# Editing an antibody Fv against a cytosolic protein from an Acholeplasmataceae bacterium

The target was a cytosolic protein from an Acholeplasmataceae bacterium, or possibly one domain of it: MMRFSDYFRNDFETSDNHYLPELRTRYYRCRNEAAMEQVLNVAKAENAKIRDVNDVHNEIFFETPKYSCIATVISPTLTETAVDFKVTTNKLLPMGAGRKIIMRLYEMLNQKLPFKGVGLYK

The starting Fv, with its heavy (H:) and light (L:) chains each numbered sequentially: VH: EVHLVESGGALVKPGGSLKLSCAASGFTVSDFVMSWVRQTPDKRLEWVATISVNDGSAYYPDSVKGQFTISRDNAKNTLYLQMSSLKSEDTAMYYCSIDDHEIGNYWGQGTSVTVSS VL: DVLMTQTPLSLPVSLGDQASISCKSSQSLLDDDGDSTLEWYLQKPGQSPKLLVYKASNRESGVPDRFSGSGSGTDFTLKISRVEAEDLGTYYCFQAINGRPAFGGGTKLEIK

Predicted structure:
């Protein structure tokens, strides 16, 4: 459940043990390359500009006029891939909006990739 | 354990300035959203400032915007409220507070500001 | 600005009574999830305020279950099922929707 202080944050990120269940890391039954591709497609669906694709660190940096996002795409196994998001909003969005942005990004990924679970490596 | 101690309250003439301090222990001030809330003599509570974590963005009600400045000193683990152009309606007990899902919600004991000629 | 109106201003009770405190806002407090961003605080005599309830009905850790928040949108109620001596003091509702925090005027819970 969000608290008063969460409405005065302009950054939100996911993790396996996040106290908000909707912000826990999501895992998909796919190869790393497939998840990277679908993150790029999600960014395009958001009308975002891709600023960097870093194959060494498995990160995609994209932004819109209202927020920036770093997606991290890590594969513990060949066929299991985690996607994490860090979203930073600017003053054009209400405080706390980053949570709903992450939820929307994950919902699009769940429609494009075979969902496995959340928070699997706490 | 979380502990907040406000200080710097004083008797000040109208038009004067004052800087309040909130010394924090049990957590690092730069990691958390923190606020100042005042209680006027009629016991009404009024939020007067909030500072965010990432870029230190500050938020104020219209009633004190341009008059008050919230800030922090990470080396001293201290939150501040700089007040200027003080008026009699600024007379209040000033509390600092923290809210967090893990730490909880805590207020200090307050520091008293009186603006009187 | 959101105006927060509490009633009654003073609520005299006997220990063991049920108490009910009302808070009404001039605007809806619903956030994007449909949750009402309404909090209840208790300030005991000589103390700073302490959070009792957040998001209208969620008790903060360590708050006894005799405290119960309800309501949605603009109309909210805090109930105390059996008032104890440590419950005496002034109750405030509070909201921060859209970055515009505001407290209600307070309700003093006191012994008859």
């Amino acid at each position: 459940m969000m608290r008063f202080s969460d409405y005065f944050r302009n950054d939100f990120e996911t993790s396996d043990n996040h106290y908000l269940p909707e912000l826990r890391t999501r895992y998909y039954r796919c190869r790393n390359e497939a998840a990277m591709e679908q993150v790029l497609n999600v960014a395009k669906a958001e009308n975002a500009k891709i600023r960097d694709v870093n194959d060494v660190h498995n990160e995609i940096f994209f932004e819109t006029p209202k927020y920036s996002c770093i997606a991290t795409v890590i594969s513990p196994t060949l066929t299991e891939t985690a996607v994490d998001f860090k979203v930073t909003t600017n003053k054009l969005l209400p405080m706390g909006a980053g949570r709903k942005i992450i939820m929307r990004l994950y919902e699009m990924l769940n429609q494009k990739l075979p969902f496995k679970g959340v928070g699997l490596y706490k | 354990e979380v502990h907040l101690v406000e200080s710097g309250g004083a008797l000040v003439k109208p038009g004067g300035s004052l800087k309040l301090s909130c010394a924090a222990s049990g957590f690092t001030v730069s990691d958390f959203v923190m606020s100042w809330v005042r209680q006027t003599p009629d016991k009404r509570l009024e939020w007067v400032a909030t500072i965010s974590v990432n870029d230190g963005s500050a938020y104020y009600p219209d009633s004190v915007k341009g008059q008050f400045t919230i800030s922090r000193d990470n080396a001293k683990n201290t939150l501040y409220l700089q007040m200027s152009s003080l008026k009699s309606e600024d007379t209040a007990m000033y509390y600092c507070s923290i809210d967090d899902h893990e730490i909880g919600n805590y207020w200090g004991q307050g520091t008293s500001v009186t603006v009187s000629s | 600005d959101v105006l927060m109106t509490q009633t009654p201003l003073s609520l005299p009770v006997s220990l063991g009574d049920q108490a009910s405190i009302s808070c009404k806002s001039s605007q809806s407090l619903l956030d994007d999830d449909g949750d009402s961003t309404l909090e209840w605080y208790l300030q005991k005599p000589g103390q700073s305020p302490k959070l009792l309830v957040y998001k209208a009905s969620n008790r903060e850790s360590g708050v006894p279950d005799r405290f119960s928040g309800s309501g949605s949108g603009t109309d909210f109620t805090l109930k105390i099922s059996r008032v104890e001596a440590e419950d005496l003091g002034t109750y405030y509702c509070f909201q921060a929707i859209n970055g515009r925090p505001a407290f209600g005027g307070g309700t003093k819970l006191e012994i008859k």

Every structure and effect here came from comparing computer predictions of the complex, and none was measured.

## H:V53T/H:D99N/L:D35N

The first mutant combined three edits. In CDR-H3, H:Asp99 had packed against the target's Arg3, Phe4 and Ser5, forming a salt bridge with Arg3 and hydrogen bonds with Ser5. H:Val53 had only grazed Arg9 and Asp11, and L:Asp35 had brushed Met1.

With these edits in place, the binder was predicted to bind worse than the starting design, which remained the incumbent. H:Asn99 kept some bonding to Ser5 but offered Arg3 only a hydrogen bond, and H:Asp100 lost its backbone bond to that arginine. The other two new residues stayed peripheral. Losing the salt bridge was a plausible cause, although the combination could not isolate it.

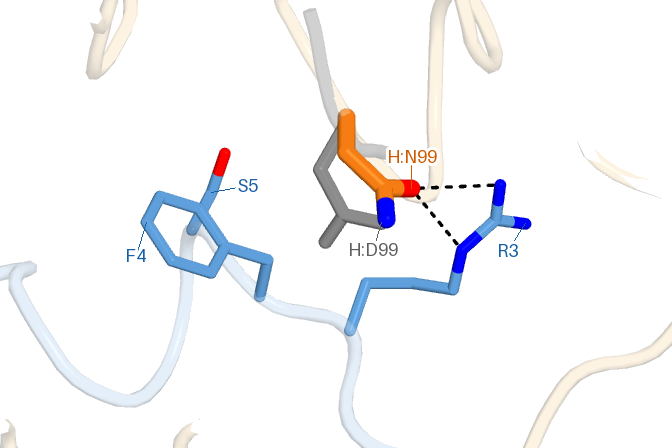
H:D99N beside the target's Arg3, Phe4 and Ser5, with the old side chain in gray, the new one in orange and target residues in blue. In every panel, a dashed line is a polar contact in that particular model; the text counts only contacts that most of the models share.

## H:S35W

H:Ser35, a small CDR-H1 residue, had made only faint contact with the target's Phe4.

In the H:S35W mutant, predicted recognition of the target was about the same, so the incumbent stood. The tryptophan packed against Phe4, Ser5 and Phe8, and a few contacts formed nearby. However, H:Tyr59 lost its packing with Phe8, L:Lys55 its packing with Tyr7, and H:Asp100 its bond to Arg3. The large ring seemed to trade old contacts for new ones.

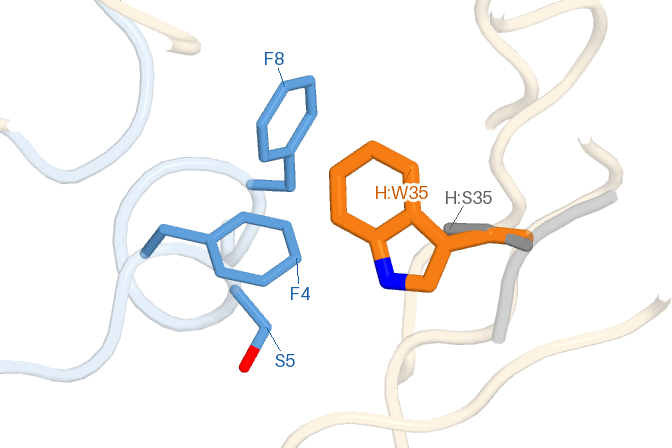
H:S35W with the target's Phe4, Ser5 and Phe8.

## H:V33Q

Also in CDR-H1, H:Val33 had rested against Ser5 and Phe8 on a target helix.

Changing it to glutamine brought a steep decline in predicted binding, and the edit was dropped. The complex could not be modelled with confidence, leaving no new contacts to read. A compact, nonpolar side chain probably suited the space beside Phe8 better than a longer, polar one.

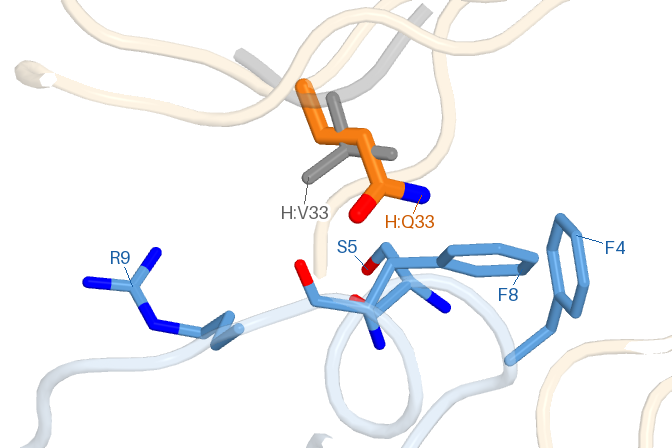
H:V33Q with the target's Phe4, Ser5, Phe8 and Arg9.

## L:D31W/L:D32L/L:Y54R

In CDR-L1, L:Asp31 had hydrogen-bonded to the target's Tyr7, while L:Asp32 sat at the edge of Lys100. The framework residue L:Tyr54 had packed against Met1.

This mutant's modelled grip was far looser than the incumbent's, and it was set aside. No reliable binding arrangement emerged. Removing two acids and adding an arginine made the light chain more positive, perhaps a poor match for a target presenting Arg3, Arg99 and Lys100. The tryptophan's bulk could also have contributed.

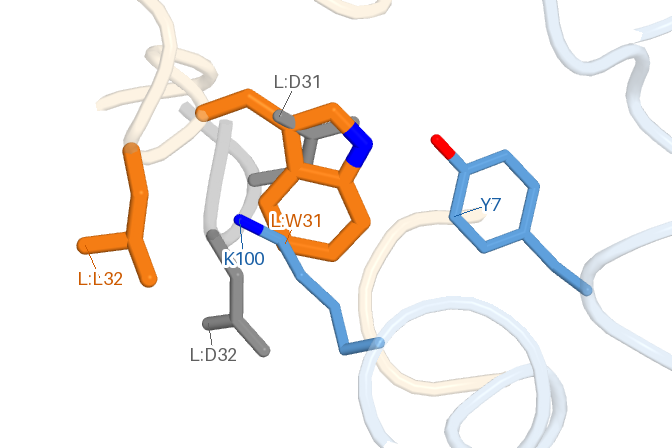
L:D31W and L:D32L, laid onto the earlier design's pose, with the target's Tyr7 and Lys100.

## H:E102K

This edit reversed the charge of H:Glu102, a CDR-H3 residue with no lasting target contact.

Binding was expected to decrease relative to the incumbent, so the glutamate stayed. The lysine made no steady contact either, yet L:Tyr54 lost its packing with Met1 and L:Lys55 its packing with Tyr7. Direct contacts did not explain the result; a change in loop shape or longer-range electrostatics might have been responsible.

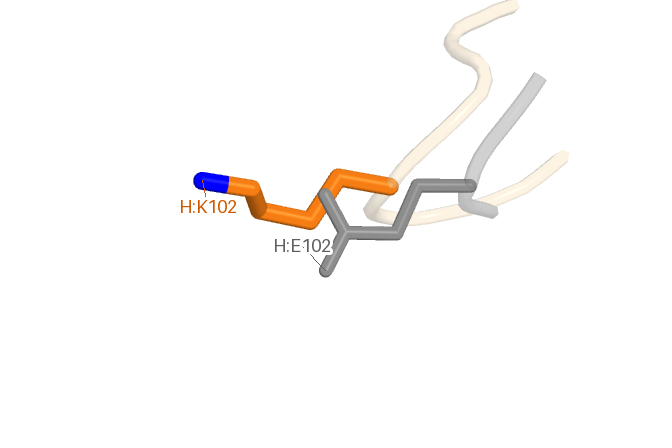
H:E102K, with no target residue close enough to be drawn.

## L:F94T

L:Phe94 in CDR-L3 had packed against the target's Phe4, pairing one aromatic residue with another.

With threonine there, the binder was predicted to bind much worse, and the incumbent was kept. The mutant could not be placed confidently on the target. A small, polar side chain probably could not replace the broad hydrophobic surface that the ring had offered Phe4.

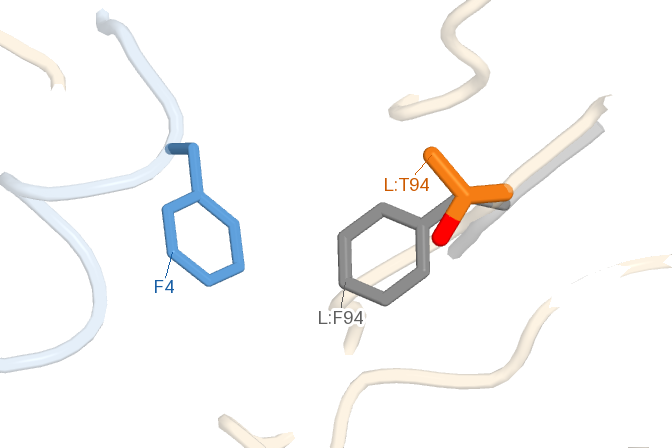
L:F94T beside the target's Phe4.

## H:D99Y/H:D100W/L:F94W

Three positions facing the target's N-terminal stretch changed together. H:Asp99 had engaged Arg3, Phe4 and Ser5, the backbone of H:Asp100 had bonded to Arg3, and L:Phe94 had met Phe4.

Predicted recognition was far poorer in this mutant, and none of its edits was retained. Its position on the target was too uncertain to interpret. Three large aromatics may have crowded the site, and two negative charges near Arg3 were gone, but the blame could not be divided.

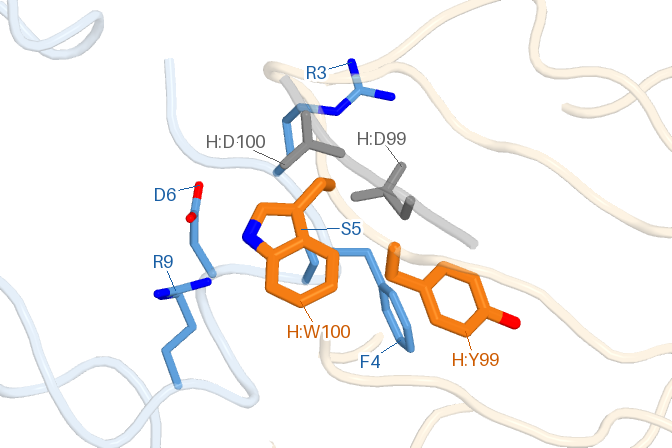
H:D99Y and H:D100W, laid onto the earlier design's pose, with the target's Arg3, Phe4, Ser5, Asp6 and Arg9.

## L:Y54N

Here the framework residue L:Tyr54, which had lain against the target's Met1, was edited alone.

The computed outcome was a decline in binding, leaving the incumbent in place. Asparagine only skimmed Met1 and Arg3. Across the interface, H:Asp99 rearranged its hydrogen bonds and stopped packing against Ser5, while H:Asn54 gained contact with Asn10. The tyrosine ring had probably given the methionine a surface that a short amide could not supply.

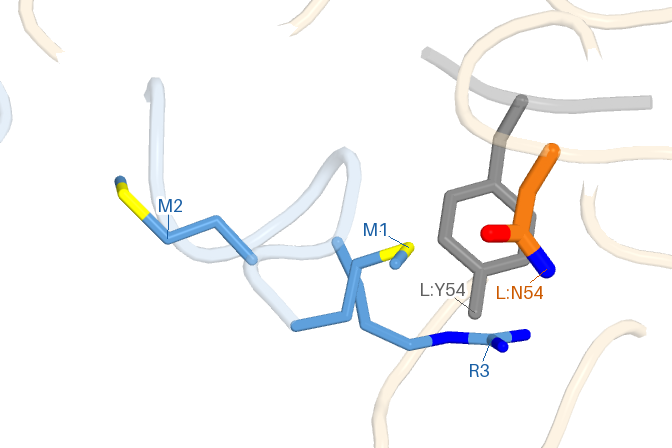
L:Y54N with the target's Met1, Met2 and Arg3.

## H:V33E/H:S52D/H:H101V

This mutant edited all three heavy-chain CDRs. H:Val33 had packed against Ser5 and Phe8, H:Ser52 had lightly touched Phe8, and H:His101 had leaned on Tyr19.

Its predicted grip was much looser than before, so it was discarded. There was no trustworthy model of the bound state. Two acids beside the hydrophobic Phe8 would likely be costly to bury, consistent with the earlier glutamine result at H:Val33. Losing the histidine ring beside Tyr19 may have mattered too.

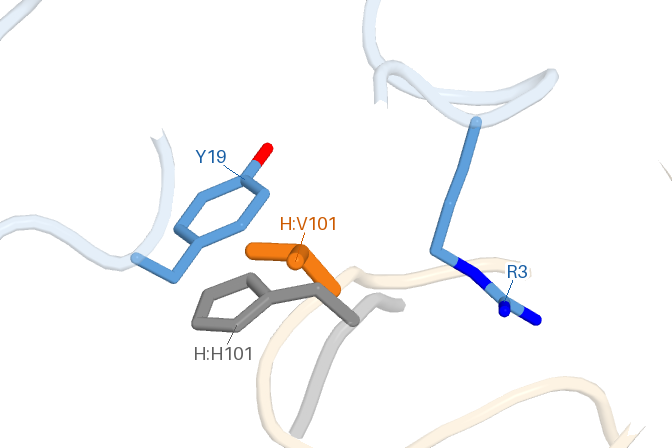
H:H101V, laid onto the earlier design's pose, with the target's Arg3 and Tyr19.

## H:D99W

Tryptophan alone now replaced H:Asp99, the partner of the target's Arg3, Phe4 and Ser5.

Binding was expected to fall below the incumbent's, and the aspartate was retained. The mutant gave no dependable pose. Asparagine, tyrosine and tryptophan had now all appeared here in mutants predicted to be weaker, though only tryptophan was tested alone. All lacked the negative charge, suggesting that a small acid best served Arg3 and Ser5.

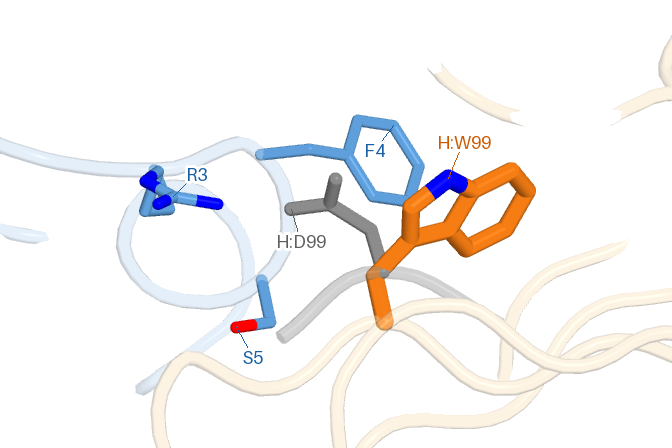
H:D99W with the target's Arg3, Phe4 and Ser5.

## H:Y59L/H:H101F/H:G104S

H:Tyr59 in CDR-H2 had packed against the target's Phe8 and Met95. In CDR-H3, H:His101 had contacted Tyr19 and H:Gly104 had just reached Arg3.

With these edits, the binder was predicted to bind far worse, and the incumbent held. The mutant's placement was unresolved. Leucine may have covered Phe8 less well, or replacing glycine may have strained CDR-H3, but no edit could be singled out.

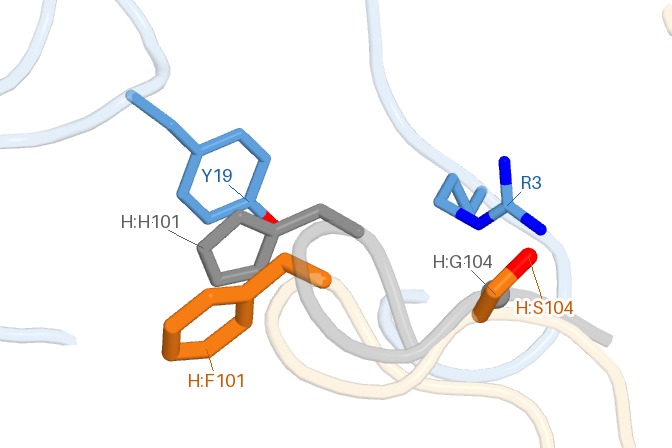
H:H101F and H:G104S, laid onto the earlier design's pose, with the target's Arg3 and Tyr19.

## H:N54V

H:Asn54 in CDR-H2 had packed against Asp11, on a target strand.

In the H:N54V mutant, computed recognition was essentially intact, and the incumbent was unchanged. Valine packed against Asp11 just as asparagine had. In this background, the contact apparently needed only a side chain of similar size.

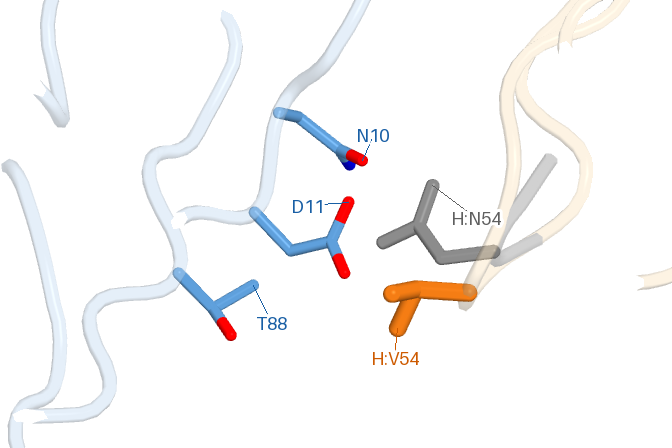
H:N54V with the target's Asn10, Asp11 and Thr88.

## H:V53T

One edit from the first mutant returned on its own. H:Val53 in CDR-H2 had made only glancing contact with the target's Arg9 and Asp11.

The predicted outcome was an improvement in binding, and this mutant became the incumbent. H:Thr53 hydrogen-bonded to Asn10 and Asp11, and its backbone also bonded to Asn10. Next door, H:Ser52 gained a bond to the Asn10 backbone, while H:Val33 packed against Arg9 and H:His101 against Arg3.

Threonine keeps valine's shape but swaps a methyl for a hydroxyl, which likely suited this polar patch. Those bonds to Asn10 and Asp11 had not formed in the first mutant, where the accompanying edits presumably masked the benefit.

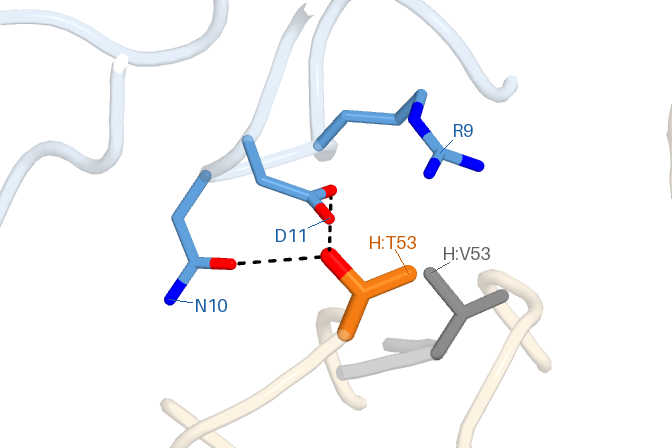
H:V53T with the target's Arg9, Asn10 and Asp11.

## H:S57G/L:D33Q/L:D35N

These edits were made on top of H:V53T. In that incumbent, L:Asp33 had formed a salt bridge with the target's Arg99 but also sat near the like-charged Glu22. H:Ser57 had brushed Asn10 and Lys91, and L:Asp35 had grazed Met1.

The modelled grip was tighter than before, and all three edits were carried forward. The new residues made only light contacts: H:Gly57 with Met95, L:Gln33 with Glu22, Arg99 and Met103, and L:Asn35 with Met1. Elsewhere, H:Thr53 gained packing with Arg9, H:Asp55 lost a bond to Asn10, and H:Asp99 rearranged its bonds around Phe4 and Ser5.

Relieving repulsion from Glu22 may have outweighed the lost salt bridge, though the gain belonged to the set as a whole.

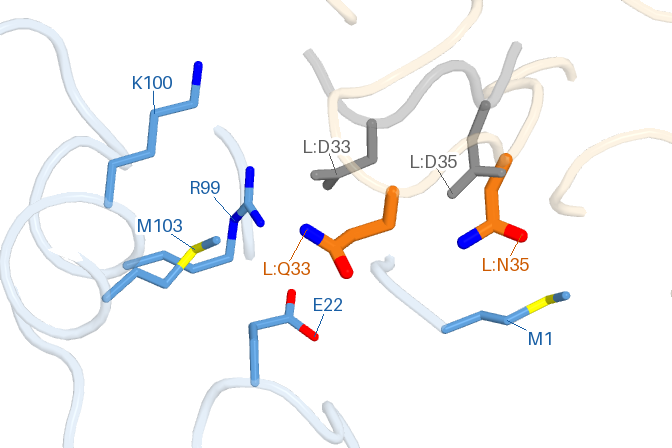
L:D33Q and L:D35N with the target's Met1, Glu22, Arg99, Lys100 and Met103.

## L:A96L

L:Ala96 in CDR-L3 had packed its lone methyl group against the target's Phe4.

With leucine there, binding was expected to increase relative to the incumbent, and the edit was adopted. L:Leu96 kept Phe4 and also reached Tyr7, while H:Val33 gained packing with Phe4. The longer nonpolar side chain probably filled spare room beside the two rings.

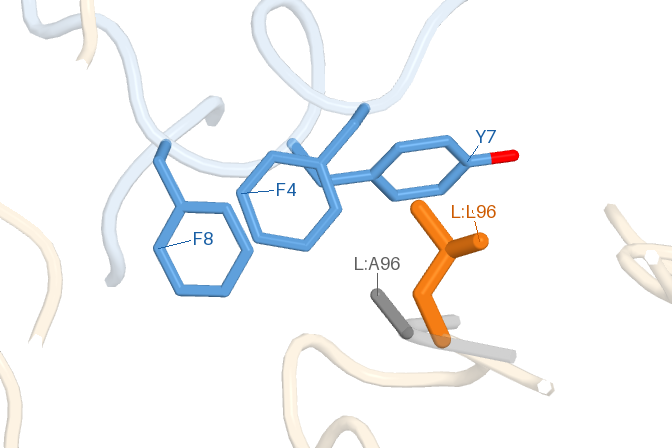
L:A96L with the target's Phe4, Tyr7 and Phe8.

## The overall best design

The best design carried H:V53T/H:S57G/L:D33Q/L:D35N/L:A96L. It was predicted to bind far better than the start, with a confidently modelled interface.

Its sequence: VH: EVHLVESGGALVKPGGSLKLSCAASGFTVSDFVMSWVRQTPDKRLEWVATISTNDGGAYYPDSVKGQFTISRDNAKNTLYLQMSSLKSEDTAMYYCSIDDHEIGNYWGQGTSVTVSS VL: DVLMTQTPLSLPVSLGDQASISCKSSQSLLDDQGNSTLEWYLQKPGQSPKLLVYKASNRESGVPDRFSGSGSGTDFTLKISRVEAEDLGTYYCFQLINGRPAFGGGTKLEIK

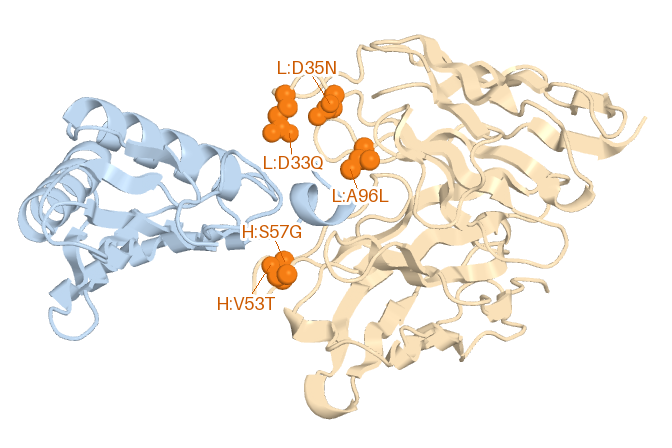
The whole final complex, with the target in pale blue, the binder in pale orange and side chains that differ from the start as orange spheres.

## What this target wants from a binder

The predictions favored a fitted, largely hydrophobic surface around the target's Phe4, Tyr7 and Phe8. It came from compact H:Val33, aromatic L:Phe94 and H:Tyr59, and the longer L:Leu96, supported by H:Thr50 and L:Pro101. Nearby, Met1 appeared to prefer a ring at L:Tyr54, even though that contact was not evident in the final model.

Around this core, they favored matched polar partners: a small acid at H:Asp99 for Arg3 and Ser5, and a hydroxyl at H:Thr53 for Asn10 and Asp11. In the final model, L:Glu60 also paired with Arg3, H:Asp100 with Arg9 and L:Asp32 with Arg99, while L:Asp31 bonded to Tyr7. Neutral L:Gln33 hydrogen-bonded to Glu22, although that edit was never tested alone.

The predictions argued against longer polar residues at H:Val33, small polar ones at L:Phe94 or L:Tyr54, losing the acid at H:Asp99, and lysine at H:Glu102. Bulk alone was not rewarded: tryptophan at H:Ser35 brought no net gain, whereas modest edits matched to the neighboring target residues did.